A phenylalanine on a strand near the end of the target chain gives this binding site its character: an oily ring on a surface that also offers a valine, prolines and several charged side chains. The target is a 4Fe-4S ferredoxin, an iron-sulfur binding protein from Acidithiobacillus, and the sequence here may be just one domain of it.

Target sequence: MGANDDMDPLLKPQTPMHEQERTPEFTEATAPKGLQHNHRVKAGVWGRLTVLEGALRYCLEDGSGRHWVLRADDSVWIPPDVPHRVEFMGPTRFYLSFWH

The starting design is a helical minibinder of 93 residues: GIEELKNILRRIVEAIEKGELTLEKFDEFRKEMHAVARKDPNLSEDVVQLIVAIYLMASSEEELQAVKELLEELIEAKDYKEIGELVRDFMQN

All structures and effects below come from computer prediction, not measurement, so real binding may differ.

At the start, the binder's helix 2 places L23 on target K42, G44, V45 and H100, while binder R30 and H34 engage target E21. Helix 3 covers the phenylalanine, target F98, and helix 5 reaches target P32 and K33. Each candidate makes its edits to the best binder so far, called the reference, and is compared with it.

Candidate 1 combines I51M, L56R and M91I. In helix 3, I51 rests on target E21 and L56 on target F98; in helix 5, M91 lies against target P32 and shares a backbone hydrogen bond with target K33. Predicted affinity is higher, and all three edits enter the reference. The binder shifts, with R56 covering target V45 and F98 and bonding backbone to backbone with target K42. M51 has no steady contact, I91 keeps its predecessor's, and binder D46, Q49 and L50 reach the patch at target R22 and P24. The new seating may explain more than any single side chain does.

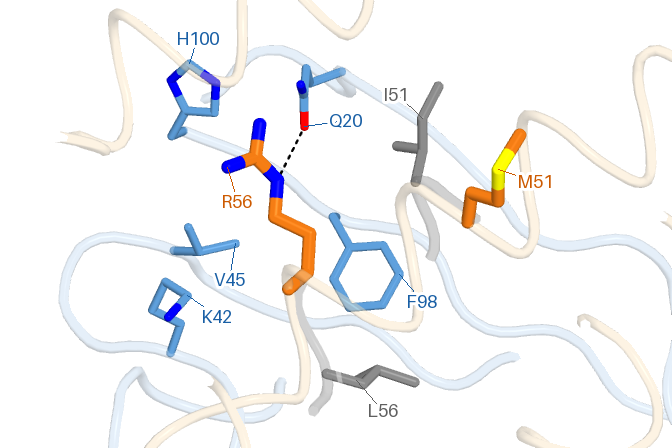
L56R and I51M near target K42, V45 and F98, with the old binder overlaid on the new pose, old side chains gray, new ones orange and target residues blue. Only one of the repeated predictions is pictured each time, with dashes for its possible hydrogen bonds; some don't hold up in repeat predictions, and the text doesn't count them.

Candidate 2 pairs D46K with N93Y. D46, in helix 3, sits against target P24, and the terminal N93 only grazes target K33. The pair is expected to reduce affinity sharply. Neither new residue holds a contact, and binder Q92 loses its hydrogen bond to the backbone of target A29, so both areas may have loosened.

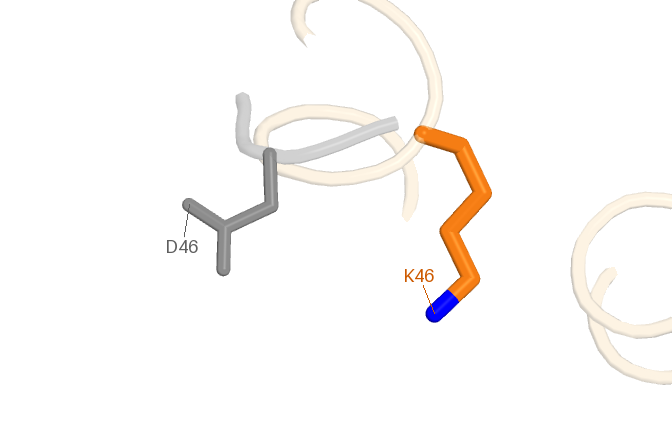
D46K, with the old binder overlaid on the new pose and no target residue near enough to draw.

Candidate 3 makes R56S and I91W, changing the residues that cover target V45 and F98 and target P32, respectively. Predicted affinity is much lower. In a shifted pose, S56 merely brushes the target, and both positions lose their backbone hydrogen bonds, though W91 still meets target P32. Serine is probably too small to cover its patch, and tryptophan may be too bulky to let the backbones approach.

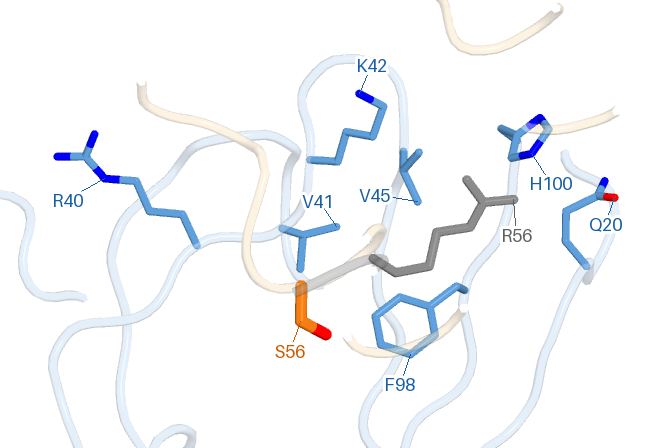
R56S beside target K42, V45 and F98.

Candidate 4 brings R30Q, R56W and S59Y. R30 bonds to the backbone of target Q20 and forms a salt bridge with target E21, R56 covers target V45 and F98, and the loop residue S59 touches target R40. Predicted affinity is about the same, so the reference stays. Q30 keeps the hydrogen bond without the salt bridge, W56 retains the arginine's contacts and adds target H100, and Y59 remains on target R40. Position 56 apparently does not need a positive charge.

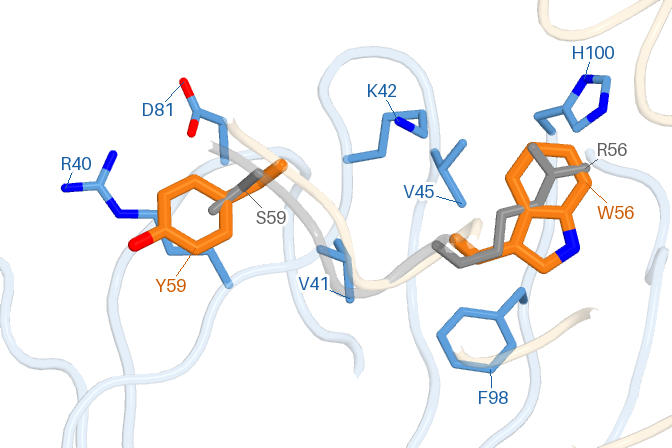
R56W and S59Y with target R40, V45, F98 and H100.

Candidate 5 tries L23K, R30Y and I91V. L23 nestles against target K42, G44 and V45, R30 holds target Q20 and E21, and I91 lies on target P32. A large drop in affinity is predicted. K23 trades its packing for a hydrogen bond to the backbone of target G44, and Y30 scarcely reaches target E21. Since V91 preserves its contacts, the helix 2 edits are the likelier cause.

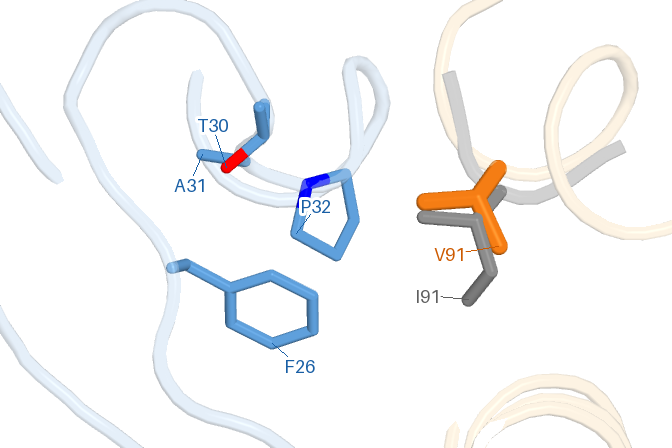
I91V next to target F26 and P32.

Candidate 6 consists of A53Y and Q92N. A53, in helix 3, touches target F98, while Q92, in helix 5, bonds to the backbone of target A29 and leans on target T30. Expected affinity hardly moves, and the edits are not kept. Y53 spreads across target T23, P32, L96 and F98, but the shorter N92 makes only glancing contact. A gain at one position may cancel a loss at the other.

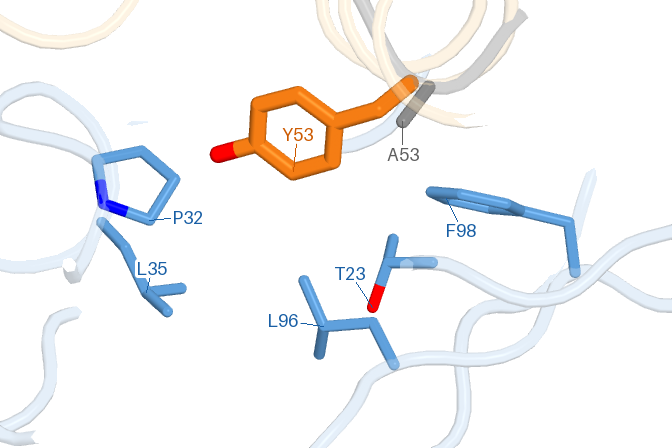
A53Y among target T23, P32, L96 and F98.

Candidate 7 introduces D46W and I91Y, replacing residues that rest on target P24 and P32, respectively. These edits are expected to reduce affinity greatly. W46 only skims its proline. Y91 reaches target F26 as well as P32 but loses the backbone bond to target K33, and binder Q92 lets go of target A29 and T30. As with tryptophan, a large ring at 91 seems to displace this end of the binder.

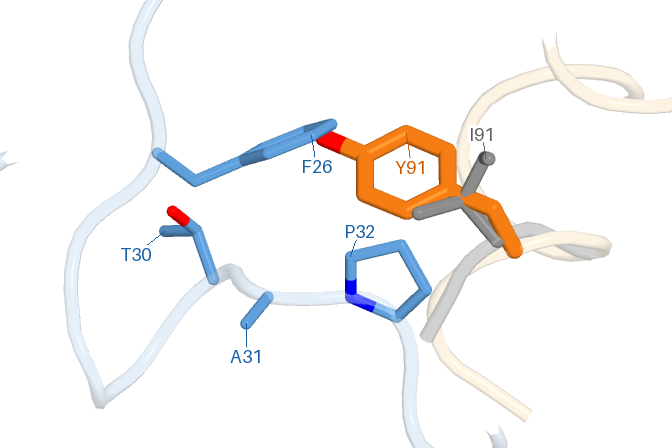
I91Y beside target F26, T30 and P32.

Candidate 8 carries R56I and S59D. R56 lies over target V45 and F98 with its backbone bonded to target K42, and S59 meets target R40. Predicted affinity is far lower. The pose changes: I56 keeps target F98 but moves toward target P32 and H39, giving up the backbone bond, and binder D46 and Q49 lose contacts. D59 gains a salt bridge to target K42, which apparently cannot make up for the altered seating.

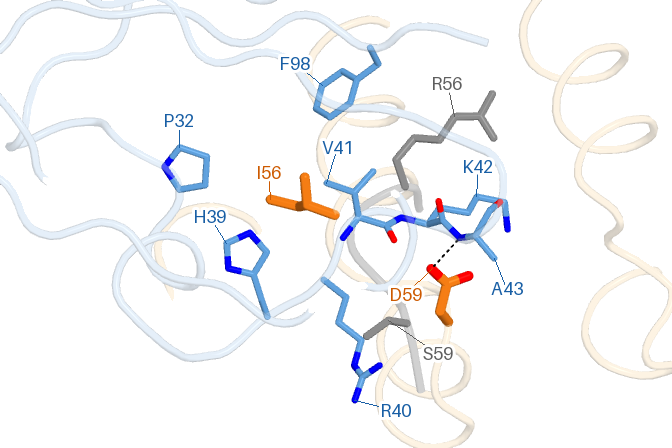
R56I and S59D near target H39, K42 and F98, with the old binder overlaid on the new pose.

Candidate 9 edits helix 2 with L23F and H34E. L23 sits against target K42, G44 and V45, and H34 hydrogen bonds to target E21. Modelled affinity falls steeply. F23 now lies on target V45 and H100, E34 has no lasting contact, and binder D27 ends up close to the like charge of target E21. Replacing that glutamate's partner with another acid is a plausible cause, though the phenylalanine may contribute.

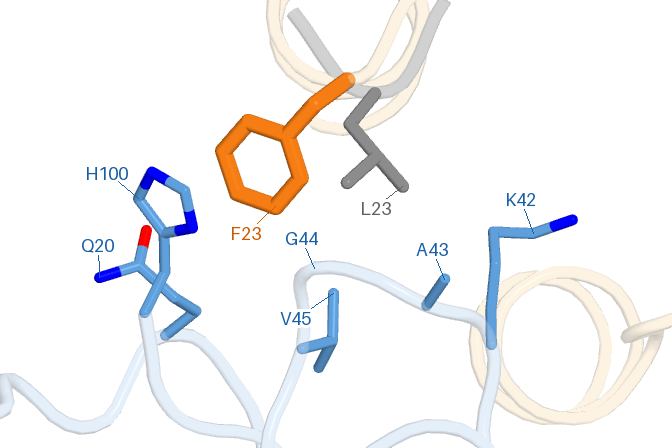
L23F with target K42, G44, V45 and H100.

Candidate 10 applies D46T and Q49M in helix 3, where both original residues touch target P24 and Q49 also touches target R22. Predicted affinity is much lower. The binder can no longer be placed reliably, so there are no new contacts to explain the loss.

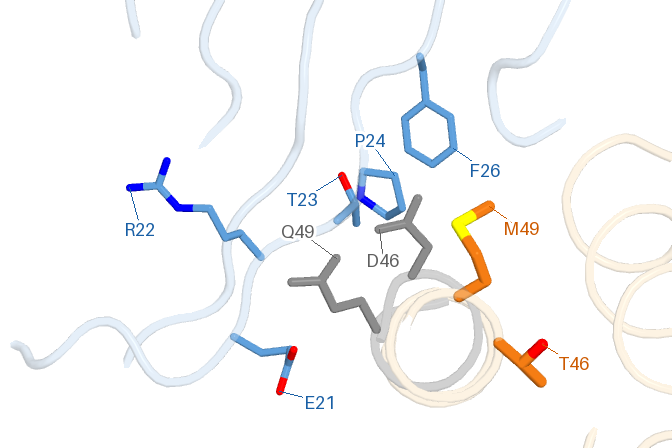
Q49M and D46T overlaid on the reference pose, near target R22 and P24.

Candidate 11 groups R30E, Q49Y and R56E. R30 pairs with target E21, Q49 rests on target R22 and P24, and R56 covers target V45 and F98. The combination is expected to reduce affinity severely. No trustworthy pose emerges. Turning two arginines into glutamates could repel target E21, but that is an inference from chemistry alone.

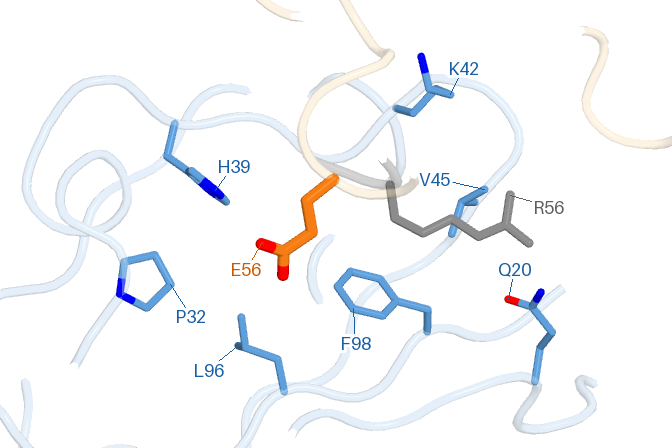
R56E overlaid on the reference pose, near target K42, V45 and F98.

Candidate 12 makes Y55R, M57E and S59T around the end of helix 3. Y55 lies on target K42, M57 on target P32, H39 and F98, and S59 on target R40. Here too predicted affinity is far lower, and the pose is uncertain. An arginine beside a lysine and an acid on a largely nonpolar patch could both be unfavorable.

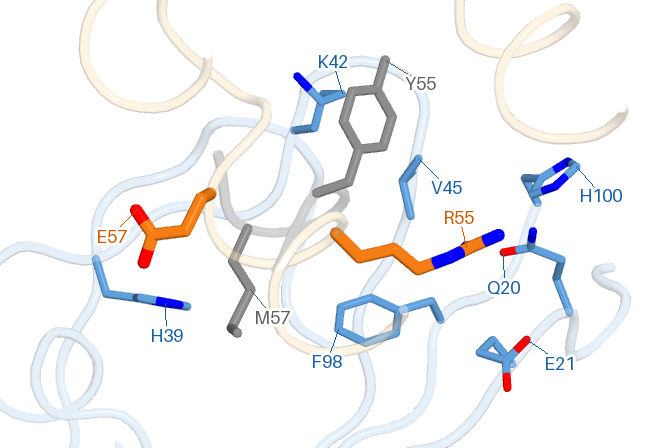
M57E and Y55R overlaid on the reference pose, near target H39, K42 and F98.

Candidate 13 pairs Q49R with R56Y. Q49 touches target R22 and P24, while R56 covers target V45 and F98. These edits are expected to enhance affinity greatly, and the candidate becomes the reference. Y56 keeps that coverage and the backbone bond to target K42 while extending to target Q20 and E21, and R49 lies against target E21 and P24. Binder D27 gains a hydrogen bond to target H100, and binder R30 gains one to target Q20 while losing its salt bridge. Tyrosine plausibly suits an oily patch with a polar rim, and arginine the neighborhood of an acid, but their contributions cannot be separated.

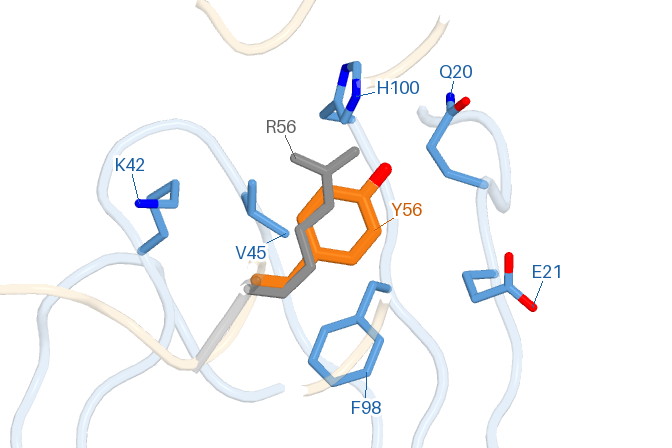
R56Y among target Q20, E21, V45 and F98.

Candidate 14 combines I54L, I91A and Q92N. I54, in helix 3, has no steady target contact, whereas I91 holds target P32 and K33 and Q92 holds target A29 and T30. Predicted affinity is much lower than for the new reference. The binder shifts, and all three new residues only brush the target. Shortening both helix 5 side chains probably releases this target loop.

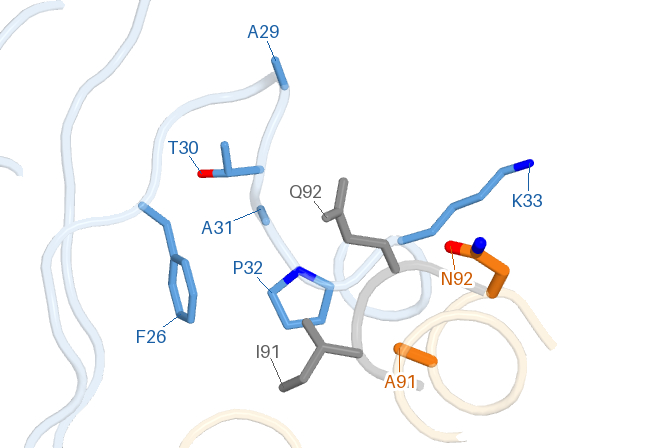
I91A and Q92N along target A29 to K33.

Candidate 15 tries K18N and Q92I. K18, in helix 1, makes no lasting contact, and Q92 bonds to target A29 and touches target T30. Predicted affinity is essentially unchanged, leaving the reference in place. N18 stays out of the interface, and I92 keeps target T30 without the hydrogen bond, which suggests that this bond is dispensable.

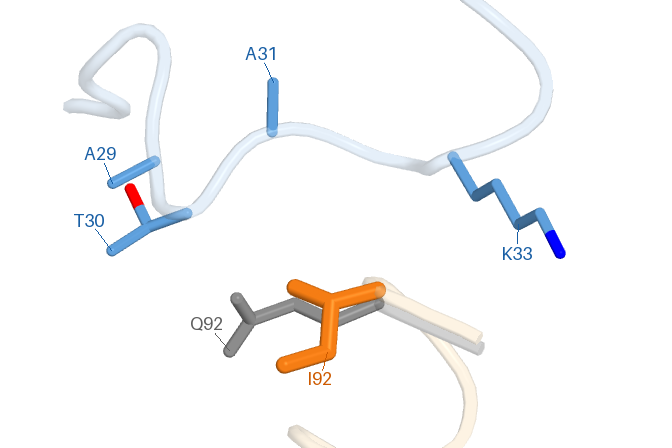
Q92I beside target A29 and T30.

Candidate 16 brings Y55F and A58S. Y55 rests on target K42, and the backbone of the loop residue A58 hydrogen bonds to the same lysine. No appreciable change in affinity is expected, and neither edit is carried forward. F55 packs as the tyrosine does, so the hydroxyl seems unnecessary. S58 adds a hydrogen bond to target K42 without evident benefit, perhaps because water competes for it.

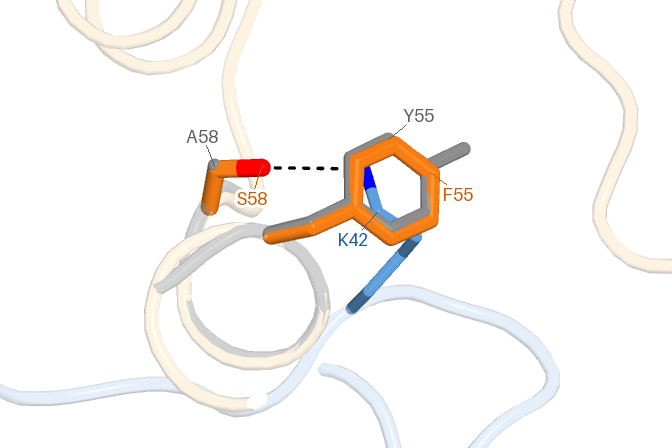
A58S and Y55F around target K42.

Candidate 17 contains M57S and Q92M. M57 lies against target H39 and F98, and Q92 against target A29 and T30. Predicted affinity drops a long way. S57 loses touch with the target, the pose shifts, and binder D27, D46 and R49 lose contacts too. M92 retains target T30, much as the tolerated isoleucine does, so the missing methionine at 57 is the stronger suspect.

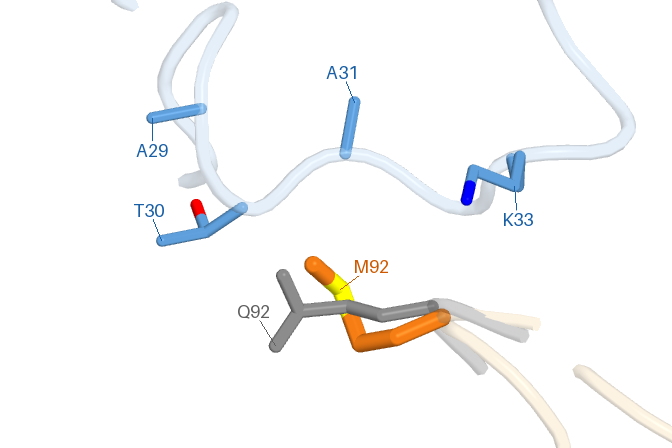
Q92M next to target A29, T30 and K33.

Candidate 18 installs three isoleucines: L23I, R49I and Y56I. L23 touches target G44 and V45, R49 touches target E21 and P24, and Y56 spans target Q20, E21, V45 and F98. The set is expected to reduce affinity substantially. I23 keeps only target V45, and I49 moves to target T23. I56 preserves the backbone bond and the oily contacts but no longer reaches target Q20 or E21. Short, branched side chains seem to lack the reach this surface calls for.

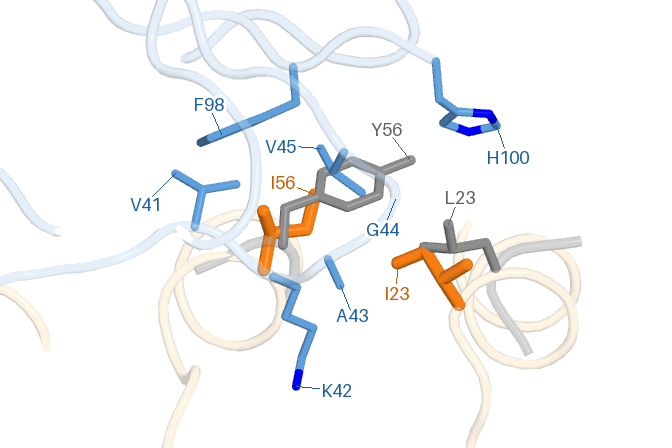
Y56I and L23I with target G44, V45 and F98.

Candidate 19 makes R30S and I91M. R30 hydrogen bonds to target Q20 and lies against target E21, while I91 holds target P32 and K33. Predicted affinity stays about level, and the reference is retained. S30 hardly meets the target, but M91 keeps the isoleucine's contacts and adds target F26, and binder Q92 switches its hydrogen bonding to the backbone of target T30 and A31. Gains at helix 5 may offset the loss, or R30 may matter less than its contacts suggest.

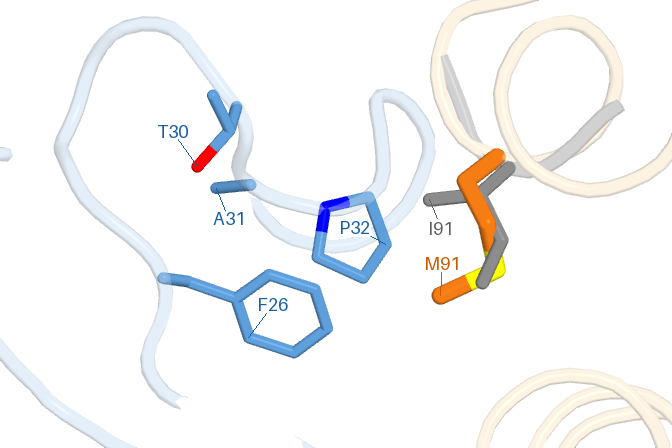
I91M beside target F26 and P32.

The best design overall is candidate 13, which differs from the start by Q49R, I51M, L56Y and M91I. Its predicted affinity is much higher than the starting design's, and its interface is modelled with confidence.

Final sequence: GIEELKNILRRIVEAIEKGELTLEKFDEFRKEMHAVARKDPNLSEDVVRLMVAIYYMASSEEELQAVKELLEELIEAKDYKEIGELVRDFIQN

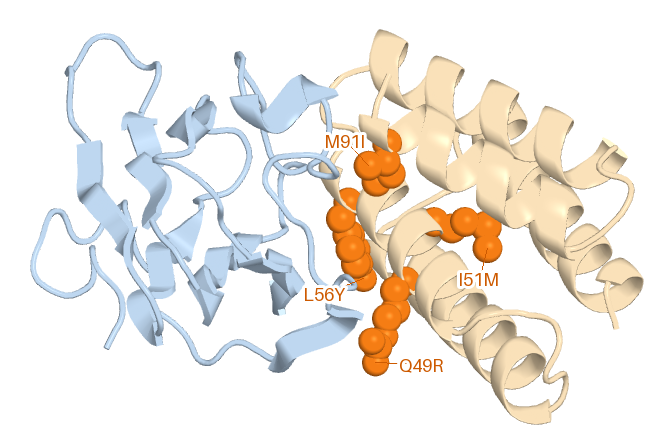
The final complex, with the target pale blue, the binder pale orange and the side chains that differ from the start as orange spheres.

The predictions favor a binder whose helix 3 covers target F98 and V45 with large side chains. Tyrosine at binder 56, together with arginine at 49 near target E21 and P24, is the best combination seen, supported by methionine at 57 on target H39 and F98. Target K42 is held by backbone hydrogen bonds from binder 56 and 58 and by an aromatic ring at 55, where tyrosine and phenylalanine both appear to serve.

Around that center, the favored binders keep L23 on target G44 and V45, H34 bonded to target E21, and D46 against target P24. Binder 91 suits a medium-sized nonpolar residue, isoleucine or methionine, that rests on target P32 and preserves the backbone bond to target K33. Binder 30 and 92 look more forgiving.

What to avoid is less certain, because every candidate changes several residues at once. The predictions disfavor designs with serine or isoleucine at binder 56, a small or acidic residue at 57, alanine or a bulky ring at 91, or new acids facing target E21. An extra salt bridge or hydrogen bond is no guarantee of higher predicted affinity, especially if it comes at the expense of the binder's seating over target F98.